# What does this Mrr-like domain ask of a nanobody?

The surface covered here is a mostly nonpolar strip with charged residues around it. The target is a Restriction system protein Mrr-like N-terminal domain-containing protein from Bacteria candidate phyla, and the binder is a nanobody. All structures and binding outcomes below are computed predictions, not laboratory measurements.

Target sequence: MQKNSTKIANFSVNDLILFCIHSIVLNSEQCSFERLVKECFTLFPDTLKFSRYPIWPDSRKLDRPLRALRSEKLIIGDSKNYFILTKTGEEKALEVAKSLRQGKLL

Starting nanobody: QVQLQESGGGSVQAGGSLRLSCVASGSISGILYMDWYRQAPGKQRELVAGISNEGSTNYGDFVKGRFTISRDNAKNTVYLQMDSLKPEDTAVYYCAAFKQFRPGIADAYWGHGTQVTVSS

Computed backbone of the complex, before any changes:
């Protein structure tokens, strides 16, 4: 756990969220905001937990990363609808997935 | 496959207004989102506003409240109403369209851009 937490700290939050969007899309699910919160908290709980209530996700932590991913043209969509990847976003997500597997963090 | 033509750029005094238009043509079936981006010299391209085919809107933090995105589906046109313009808004404004490529994946198409210049 501590070793995995250290290796997760070498990935940007934006990269981890992009990976989560891709994971949902690969599972043939619609990536709503709520579904994304669940996926990110399941896979990377240290990234999304409340400081005082660590068994609960703090969905506010997704806001700035999602705007950054939109500005980088890696995703489109919004929290009131759903998110999809651009082709560039898919390519980046695959690179992140490869790096996570090589680091044994999945 | 998708062609985008921006118009409505130009020069305006600080505090003024401009309305940008972006007309989509070609293989436009399956466009899910249309966005406006801007790029000032020496800066990264940044999101200004976006609108979905269902009318859901979003804005970059820096322009929220001064700009309004809208669309006319019958004309395949997206508009950016830009009010209370500041010299910092001087940039090339690009229209982008995101067309469904596979479930959950979109391909991006870009216009050539239209210059907006705001004088102090």
């Amino acid at each position: 756990m501590q070793k995995n937490s250290t290796k997760i700290a070498n990935f940007s939050v934006n990269d981890l969220i992009l990976f989560c969007i891709h994971s949902i899309v690969l599972n043939s699910e619609q990536c709503s905001f709520e579904r994304l919160v669940k996926e990110c908290f399941t896979l990377f709980p240290d990234t999304l937990k409340f400081s005082r209530y660590p068994i609960w996700p703090d969905s506010r932590k997704l806001d700035r990363p999602l705007r950054a991913l939109r500005s980088e043209k890696l995703i489109i969509g919004d929290s009131k609808n759903y998110f999809i990847l651009t082709k560039t976003g898919e390519e980046k997500a695959l690179e992140v997935a490869k790096s996570l597997r090589q680091g044994k963090l999945l | 496959q998708v062609q985008l033509q921006e118009s409505g750029g130009g020069s305006v005094q600080a505090g003024g207004s401009l309305r940008l238009s972006c007309v989509a043509s070609g293989s436009i079936s399956g466009i899910l989102y249309m966005d406006w981006y801007r790029q000032a010299p020496g800066k990264q391209r940044e999101l200004v506003a976006g609108i979905s085919n269902e009318g859901s809107t979003n804005y970059g933090d820096f322009v929220k409240g001064r700009f309004t995105i809208s669309r006319d589906n019958a004309k395949n046109t997206v508009y950016l109403q830009m009010d209370s313009l500041k010299p910092e808004d001087t940039a090339v404004y690009y229209c982008a369209a995101f067309k469904q490529f596979r479930p959950g994946i979109a391909d991006a198409y870009w216009g050539h851009g239209t210059q907006v210049t705001v004088s102090s």

Residue numbers run sequentially along each chain. In the starting model, the target's I76, G77, I84, L85 and T86 form the nonpolar strip, with R67, R70, K73, D78, N81, K87 and E90 around it. The nanobody's CDR3 covers much of the strip: F98 sits against I76 and T86, A106 against I84, and G104 and A106 hold the target's backbone through their own. CDR1 places Y33 on I76 and G77, while CDR2 offers polar groups to D78 and N81. This starting nanobody is the first reference.

## Y33F with E54M

What happens when Y33 in CDR1 becomes phenylalanine and E54 in CDR2 becomes methionine? The pair is predicted to be strongly deleterious, so the reference stays as it is. In the reference, Y33 rests on the target's I76 and G77, and E54 hydrogen-bonds to N81. The model settles on no reliable placement for the double variant. Both swaps remove polar groups, and losing E54's charged partner for N81 may matter, but the trial cannot divide the blame.

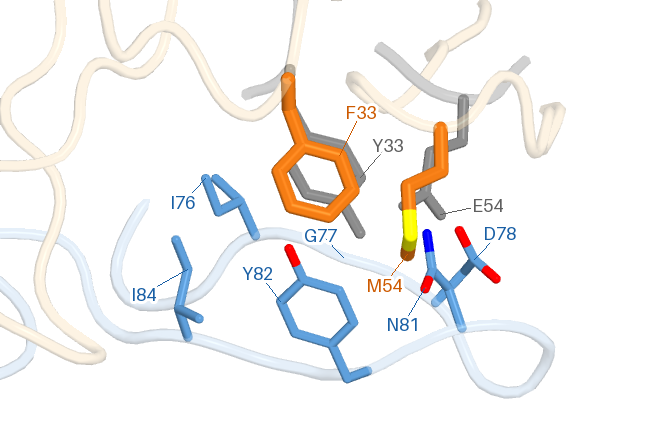
Close-up of Y33F and E54M, with old side chains gray, new ones orange and target residues, including I76, G77, N81 and Y82, blue. The close-ups each come from a single predicted structure, whose polar contacts are dashed; the text follows the consensus of the predictions, so the two can differ.

## S56D with A106Y

Does the interface accept aspartate for S56 in CDR2 together with tyrosine for A106 in CDR3? The calculation strongly disfavors this pair, and the reference is kept. S56 hydrogen-bonds to the target's D78, while the small A106 touches I84 and pairs its backbone with L85 and K87. With both swaps, the predicted complex is too uncertain to read contacts from. Aspartate would bring a second negative charge toward D78, and tyrosine is far bulkier than alanine; either could be at fault.

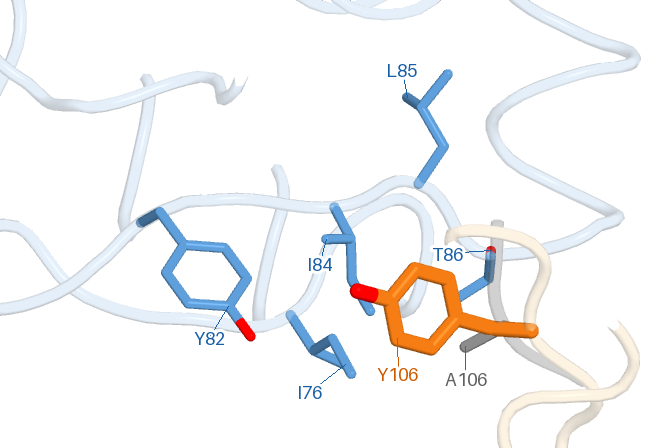
Close-up of A106Y, with the variant laid onto the earlier design's pose and target residues I76, Y82, I84, L85 and T86 drawn.

## E54G with P103R

What if E54 in CDR2 is reduced to glycine while P103 in CDR3 becomes arginine? This variant is less likely to bind, by the model, and the reference does not change. G54 loses the hydrogen bond to the target's N81 and keeps only a faint contact with L26. R103 lies against P45 and pairs its backbone with L43, in a different overall pose. Glycine has no side chain to replace E54's polar contact, which may contribute, though the new pose blurs the effect of each swap.

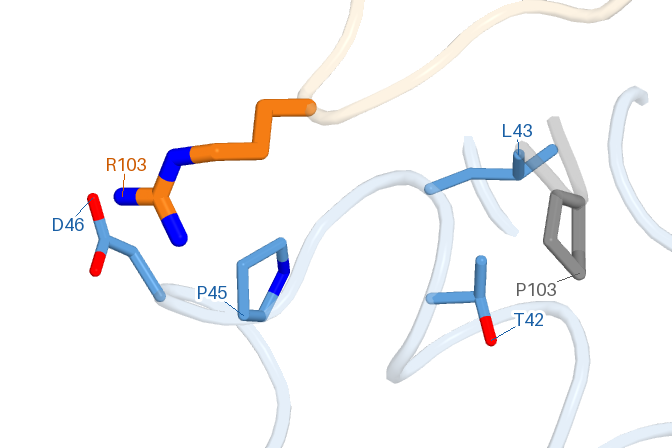
Close-up of P103R, with the old binder laid onto the new pose and target residues T42, L43, P45 and D46 drawn.

## F98I

Can isoleucine stand in for F98 in CDR3? The swap is predicted to be strongly deleterious, leaving the reference in place. F98 lies against the target's I76 and T86, and the isoleucine version yields no dependable pose. Isoleucine is still nonpolar but is smaller and lacks the aromatic ring, so the likely loss is the broad face that phenylalanine offers this patch.

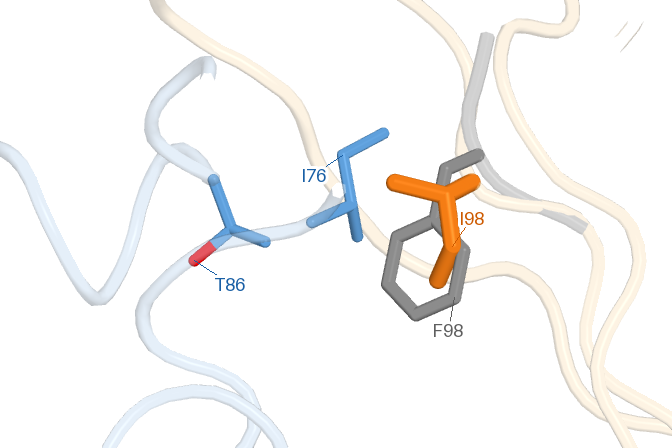
Close-up of F98I, with the variant laid onto the earlier design's pose and target residues I76 and T86 drawn.

## L32I

How does the interface respond when L32 in CDR1 becomes isoleucine? The swap is predicted to be neutral, and the reference remains the starting nanobody. L32 makes only slight contact with the target's I84, whereas I32 rests on both I76 and I84. Elsewhere, D61 no longer lies against R67. The two side chains are similar in size and both nonpolar, which fits the small effect.

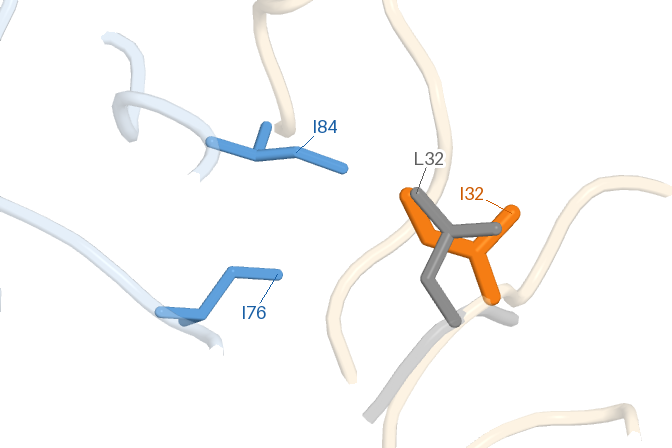
Close-up of L32I against target residues I76 and I84.

## G104N

What does asparagine do in place of G104 in CDR3? It is expected to hurt binding badly, so glycine stays in the reference. G104 pairs its backbone with that of the target's L85, but the variant's pose is too uncertain to show whether this pairing survives. Asparagine brings a polar side chain toward nonpolar I84 and L85 without adding much nonpolar surface, a plausible reason for the poor result.

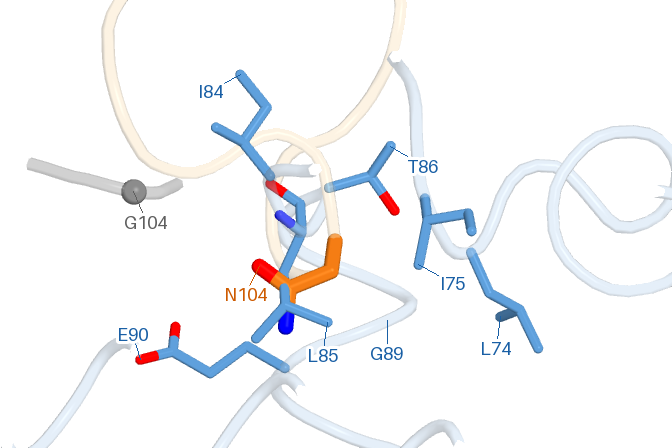
Close-up of G104N, with the variant laid onto the earlier design's pose and target residues including I84, L85, T86 and E90 drawn.

## F101S with G104A

And if CDR3 takes serine for F101 and alanine for G104 at once? The calculation strongly disfavors the combination, and neither swap enters the reference. F101 lies along the target's K87, and G104 supplies the backbone link to L85. No trustworthy arrangement emerges for the pair. Serine is too small to replace the surface of F101, which may be costly, but the effect of alanine cannot be separated from it.

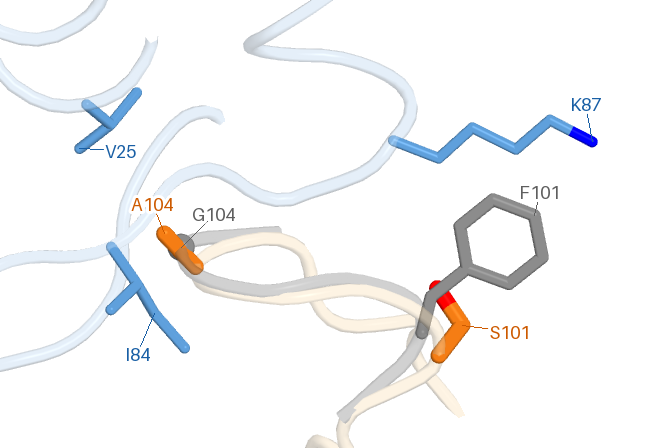
Close-up of F101S and G104A near target residues V25, I84 and K87.

## G50K with R102K

Can lysine replace both G50 in CDR2 and R102 in CDR3? This double swap is much less likely to bind, by the model, and the reference is retained. G50 only brushes the target's R70, while R102 forms a salt bridge with E90. The variant has no well-defined pose. Lysine at 102 keeps the positive charge, but lysine at 50 adds one near R70, so repulsion there is a reasonable suspicion rather than an isolated cause.

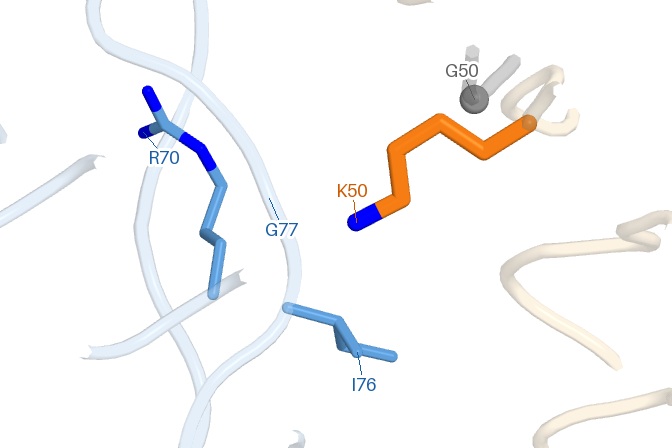
Close-up of G50K near target residues R70, I76 and G77.

## A106L

Is there a place for leucine at A106 in CDR3? The swap is predicted to be strongly deleterious, and alanine remains in the reference. A106 touches the target's I84 while its backbone pairs with L85 and K87; the leucine version gives no reliable view of either interaction. Leucine is nonpolar like alanine but larger, so limited space is the likelier problem, a reading that also fits the earlier pair containing A106Y.

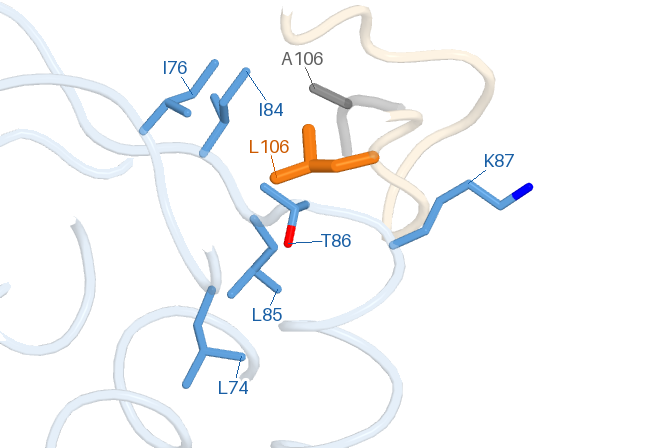
Close-up of A106L, with the variant laid onto the earlier design's pose and target residues including I76, I84, L85 and K87 drawn.

## S56G

What changes when S56 in CDR2 loses its side chain to glycine? The swap is predicted to be beneficial, and the reference now carries G56. The hydrogen bond to the target's D78 disappears, leaving a light touch on N81. Meanwhile, L32 settles on I84, and Y33 reaches Y82 and I84. The cost is a set of contacts with R70: the D35 salt bridge, the Y37 hydrogen bond and the L47 packing. The smaller residue may let CDR1 sit closer to the nonpolar strip.

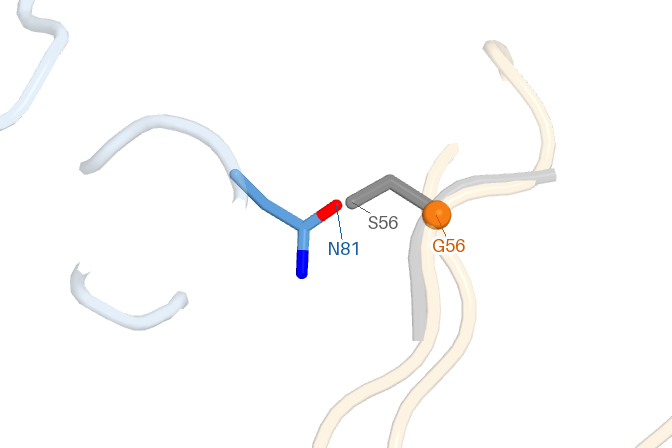
Close-up of S56G, with the old binder laid onto the new pose and target residue N81 drawn.

## S52R

Does arginine suit position 52 in CDR2, where the reference has serine? It is predicted to be strongly deleterious, so S52 stays. The serine lightly touches the target's N81 and Y82; R52 instead forms a salt bridge with D78 and lies against N81. Y33 also gains a hydrogen bond to D78, and D35 regains its salt bridge with R70. Yet the pose shifts, costing Y33 its contacts with Y82 and L32 its contact with I84, while the binder's R45 comes near the like-charged K73. The bulk of arginine may force this poor exchange.

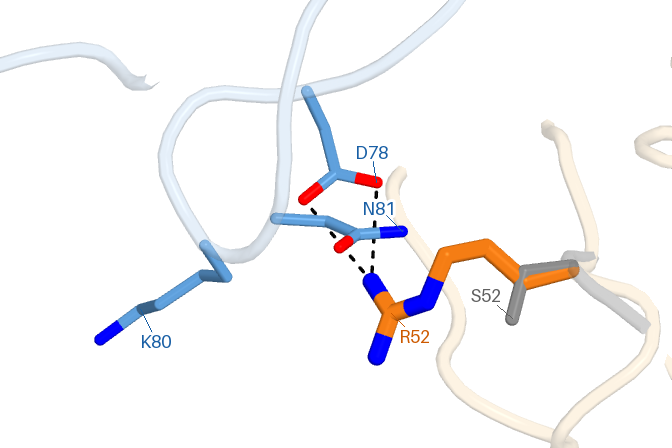
Close-up of S52R, with the old binder laid onto the new pose and target residues D78, K80 and N81 drawn.

## G104K

How does lysine fare at G104 in CDR3? The model expects it to hurt binding severely, and the reference keeps glycine. The backbone pairing with the target's L85 is lost. In a different pose, the binder's K104 comes only into faint contact with the target's own K104. Two positive charges offer each other no attraction, and a charged side chain is a poor match for the nonpolar surface near L85.

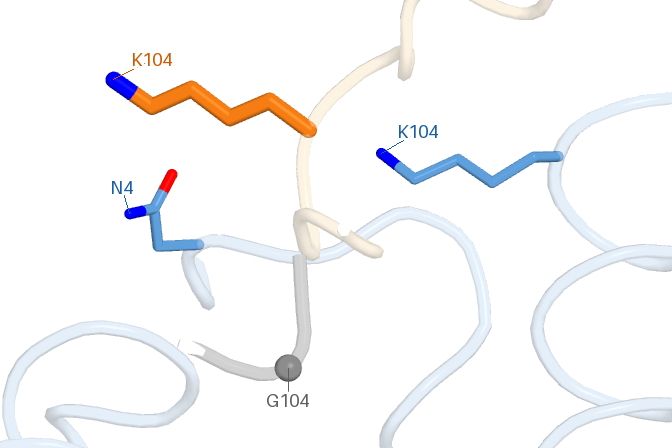
Close-up of G104K, with the old binder laid onto the new pose and target residues N4 and K104 drawn.

## P103H

What follows from exchanging P103 in CDR3 for histidine? The swap is strongly disfavored by the calculation, and the reference still has proline. P103 lightly meets the target's V25 and S28, whereas H103 grazes T42 and L43 in a shifted pose. Y33 loses its contacts with Y82, and E54 loses a hydrogen bond to Q30. Histidine is more polar than proline and may suit the original site less well, but the shift prevents a firm explanation.

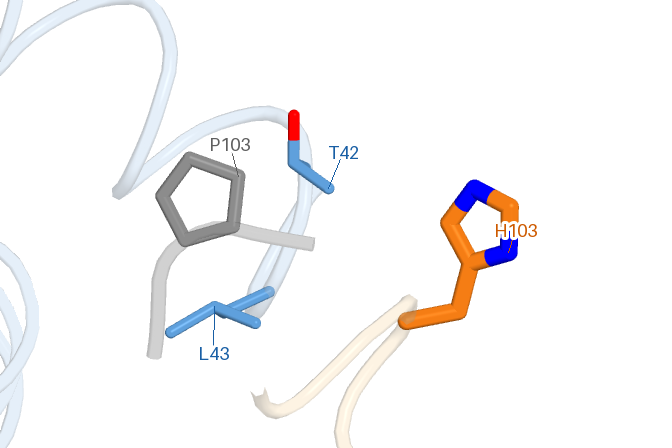
Close-up of P103H, with the old binder laid onto the new pose and target residues T42 and L43 drawn.

## A108E

What does glutamate contribute at A108, near the end of CDR3? The swap is predicted to be beneficial, so E108 joins G56 in the reference. Alanine has no steady contact with the target, and glutamate adds only a slight touch on T86. The contacts do not explain the gain.

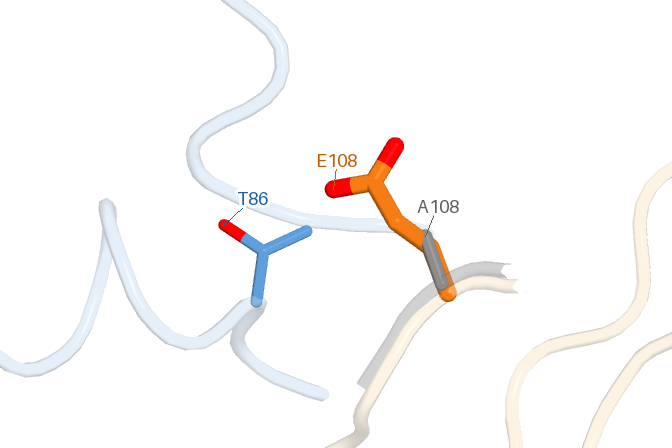
Close-up of A108E near target residue T86.

## G104Y

Can tyrosine occupy G104 in CDR3? On its own, the swap is less likely to bind, by the model, and the reference keeps G104. The picture is nevertheless full of contacts: Y104 meets the target's V25, S28, E29, Q30, Y82 and I84 and preserves the backbone pairing with L85. D35 and L47 regain R70. Against this, Y33 leaves I84, and T57 loses a backbone hydrogen bond to N81. The large new ring may disturb its neighbors, though the contact list alone does not account for the result.

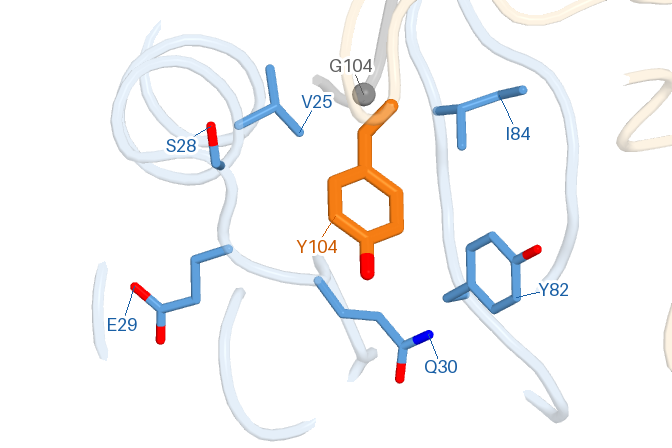
Close-up of G104Y among target residues V25, S28, E29, Q30, Y82 and I84.

## Y33W with G104Y

What if the same tyrosine at 104 arrives together with tryptophan at Y33 in CDR1? The pair is expected to help, and both swaps enter the reference beside G56 and E108. W33 covers the target's I76, G77, N81, Y82 and I84, although the hydrogen bond from Y33 to the backbone of Y82 is gone. Y104 again spans V25 through Q30 at several points, along with Y82 and I84, and keeps the L85 pairing. P103 and I105 gain S28 and V25, while D107 loses its salt bridge with K87. Since G104Y alone is unfavorable, W33 appears to make the difference in its presence, perhaps through its larger aromatic surface. W33 without Y104 remains untested.

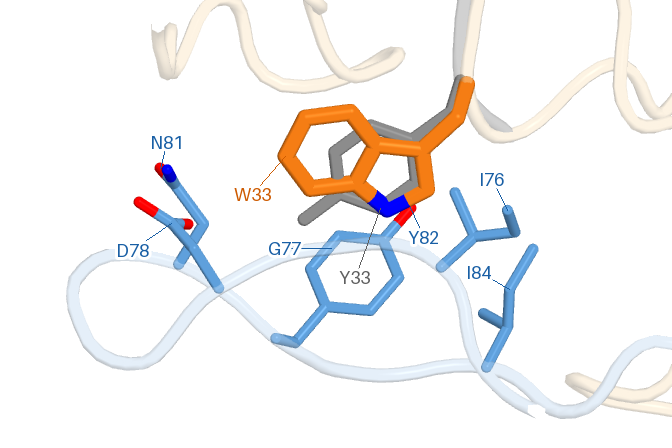
Close-up of Y33W among target residues I76, G77, D78, N81, Y82 and I84.

## L32I beside W33

Does isoleucine at L32 in CDR1 behave the same way in this new setting? Here it is predicted to be deleterious, so L32 stays in the reference. Leucine rests on the target's I84, and its backbone hydrogen-bonds to Y82; isoleucine rests on I76 instead. W33 then loses N81, Y82 and I84. New polar contacts from D35 and Y37 to R70, and from N58 to the backbone of G77, do not make up the difference. The altered shape of isoleucine may disturb its bulky neighbor W33, which was absent when the same swap looked neutral.

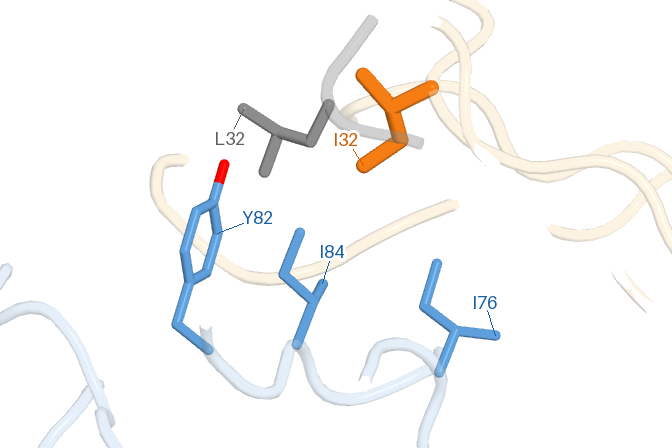
Close-up of L32I near target residues I76, Y82 and I84.

## Which design stands at the end?

The overall best combines Y33W, S56G, G104Y and A108E, and is predicted to be far more favorable than the starting nanobody.

Final nanobody: QVQLQESGGGSVQAGGSLRLSCVASGSISGILWMDWYRQAPGKQRELVAGISNEGGTNYGDFVKGRFTISRDNAKNTVYLQMDSLKPEDTAVYYCAAFKQFRPYIADEYWGHGTQVTVSS

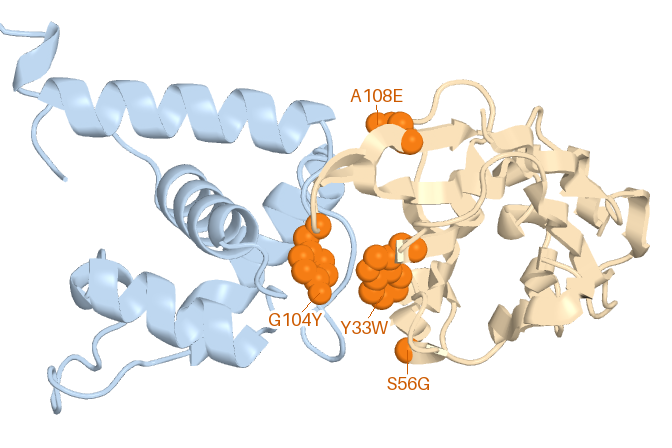
The whole final complex, with the target pale blue, the binder pale orange and the side chains that differ from the start shown as orange spheres.

## What does this target want from a binder?

The predictions favor broad nonpolar and aromatic cover over the target's I76, Y82 and I84. W33 and Y104 provide much of it together, but Y104 alone is unfavorable, so they are best treated as a pair. L32 supports W33, and F98 should keep its aromatic ring over I76.

CDR3 also needs to hold the target's backbone. Y104 pairs with L85, and A106 with L85 and K87. At 106, a small side chain is favored: leucine fails alone, and tyrosine fails in a pair. At 104, asparagine and lysine are poor choices, while alanine has been seen only alongside F101S. P103 is best left as proline, since histidine is unfavorable alone and arginine is unfavorable with E54G.

Around the edge, polar and charged groups need suitable partners. E54 hydrogen-bonds to Q30 in the final model, and both variants lacking it do worse, though each carries a second swap. R102 retains its salt bridge with E90; lysine there is unproven because it was tried only with G50K. Glycine is favored at 56, and small S52 over arginine, even though arginine gains a salt bridge. E108 is favored for reasons the contacts leave open.

The broader lesson is to judge a swap by the whole predicted interface. A new contact is worth little if it pulls CDR1 or CDR3 away from the nonpolar strip.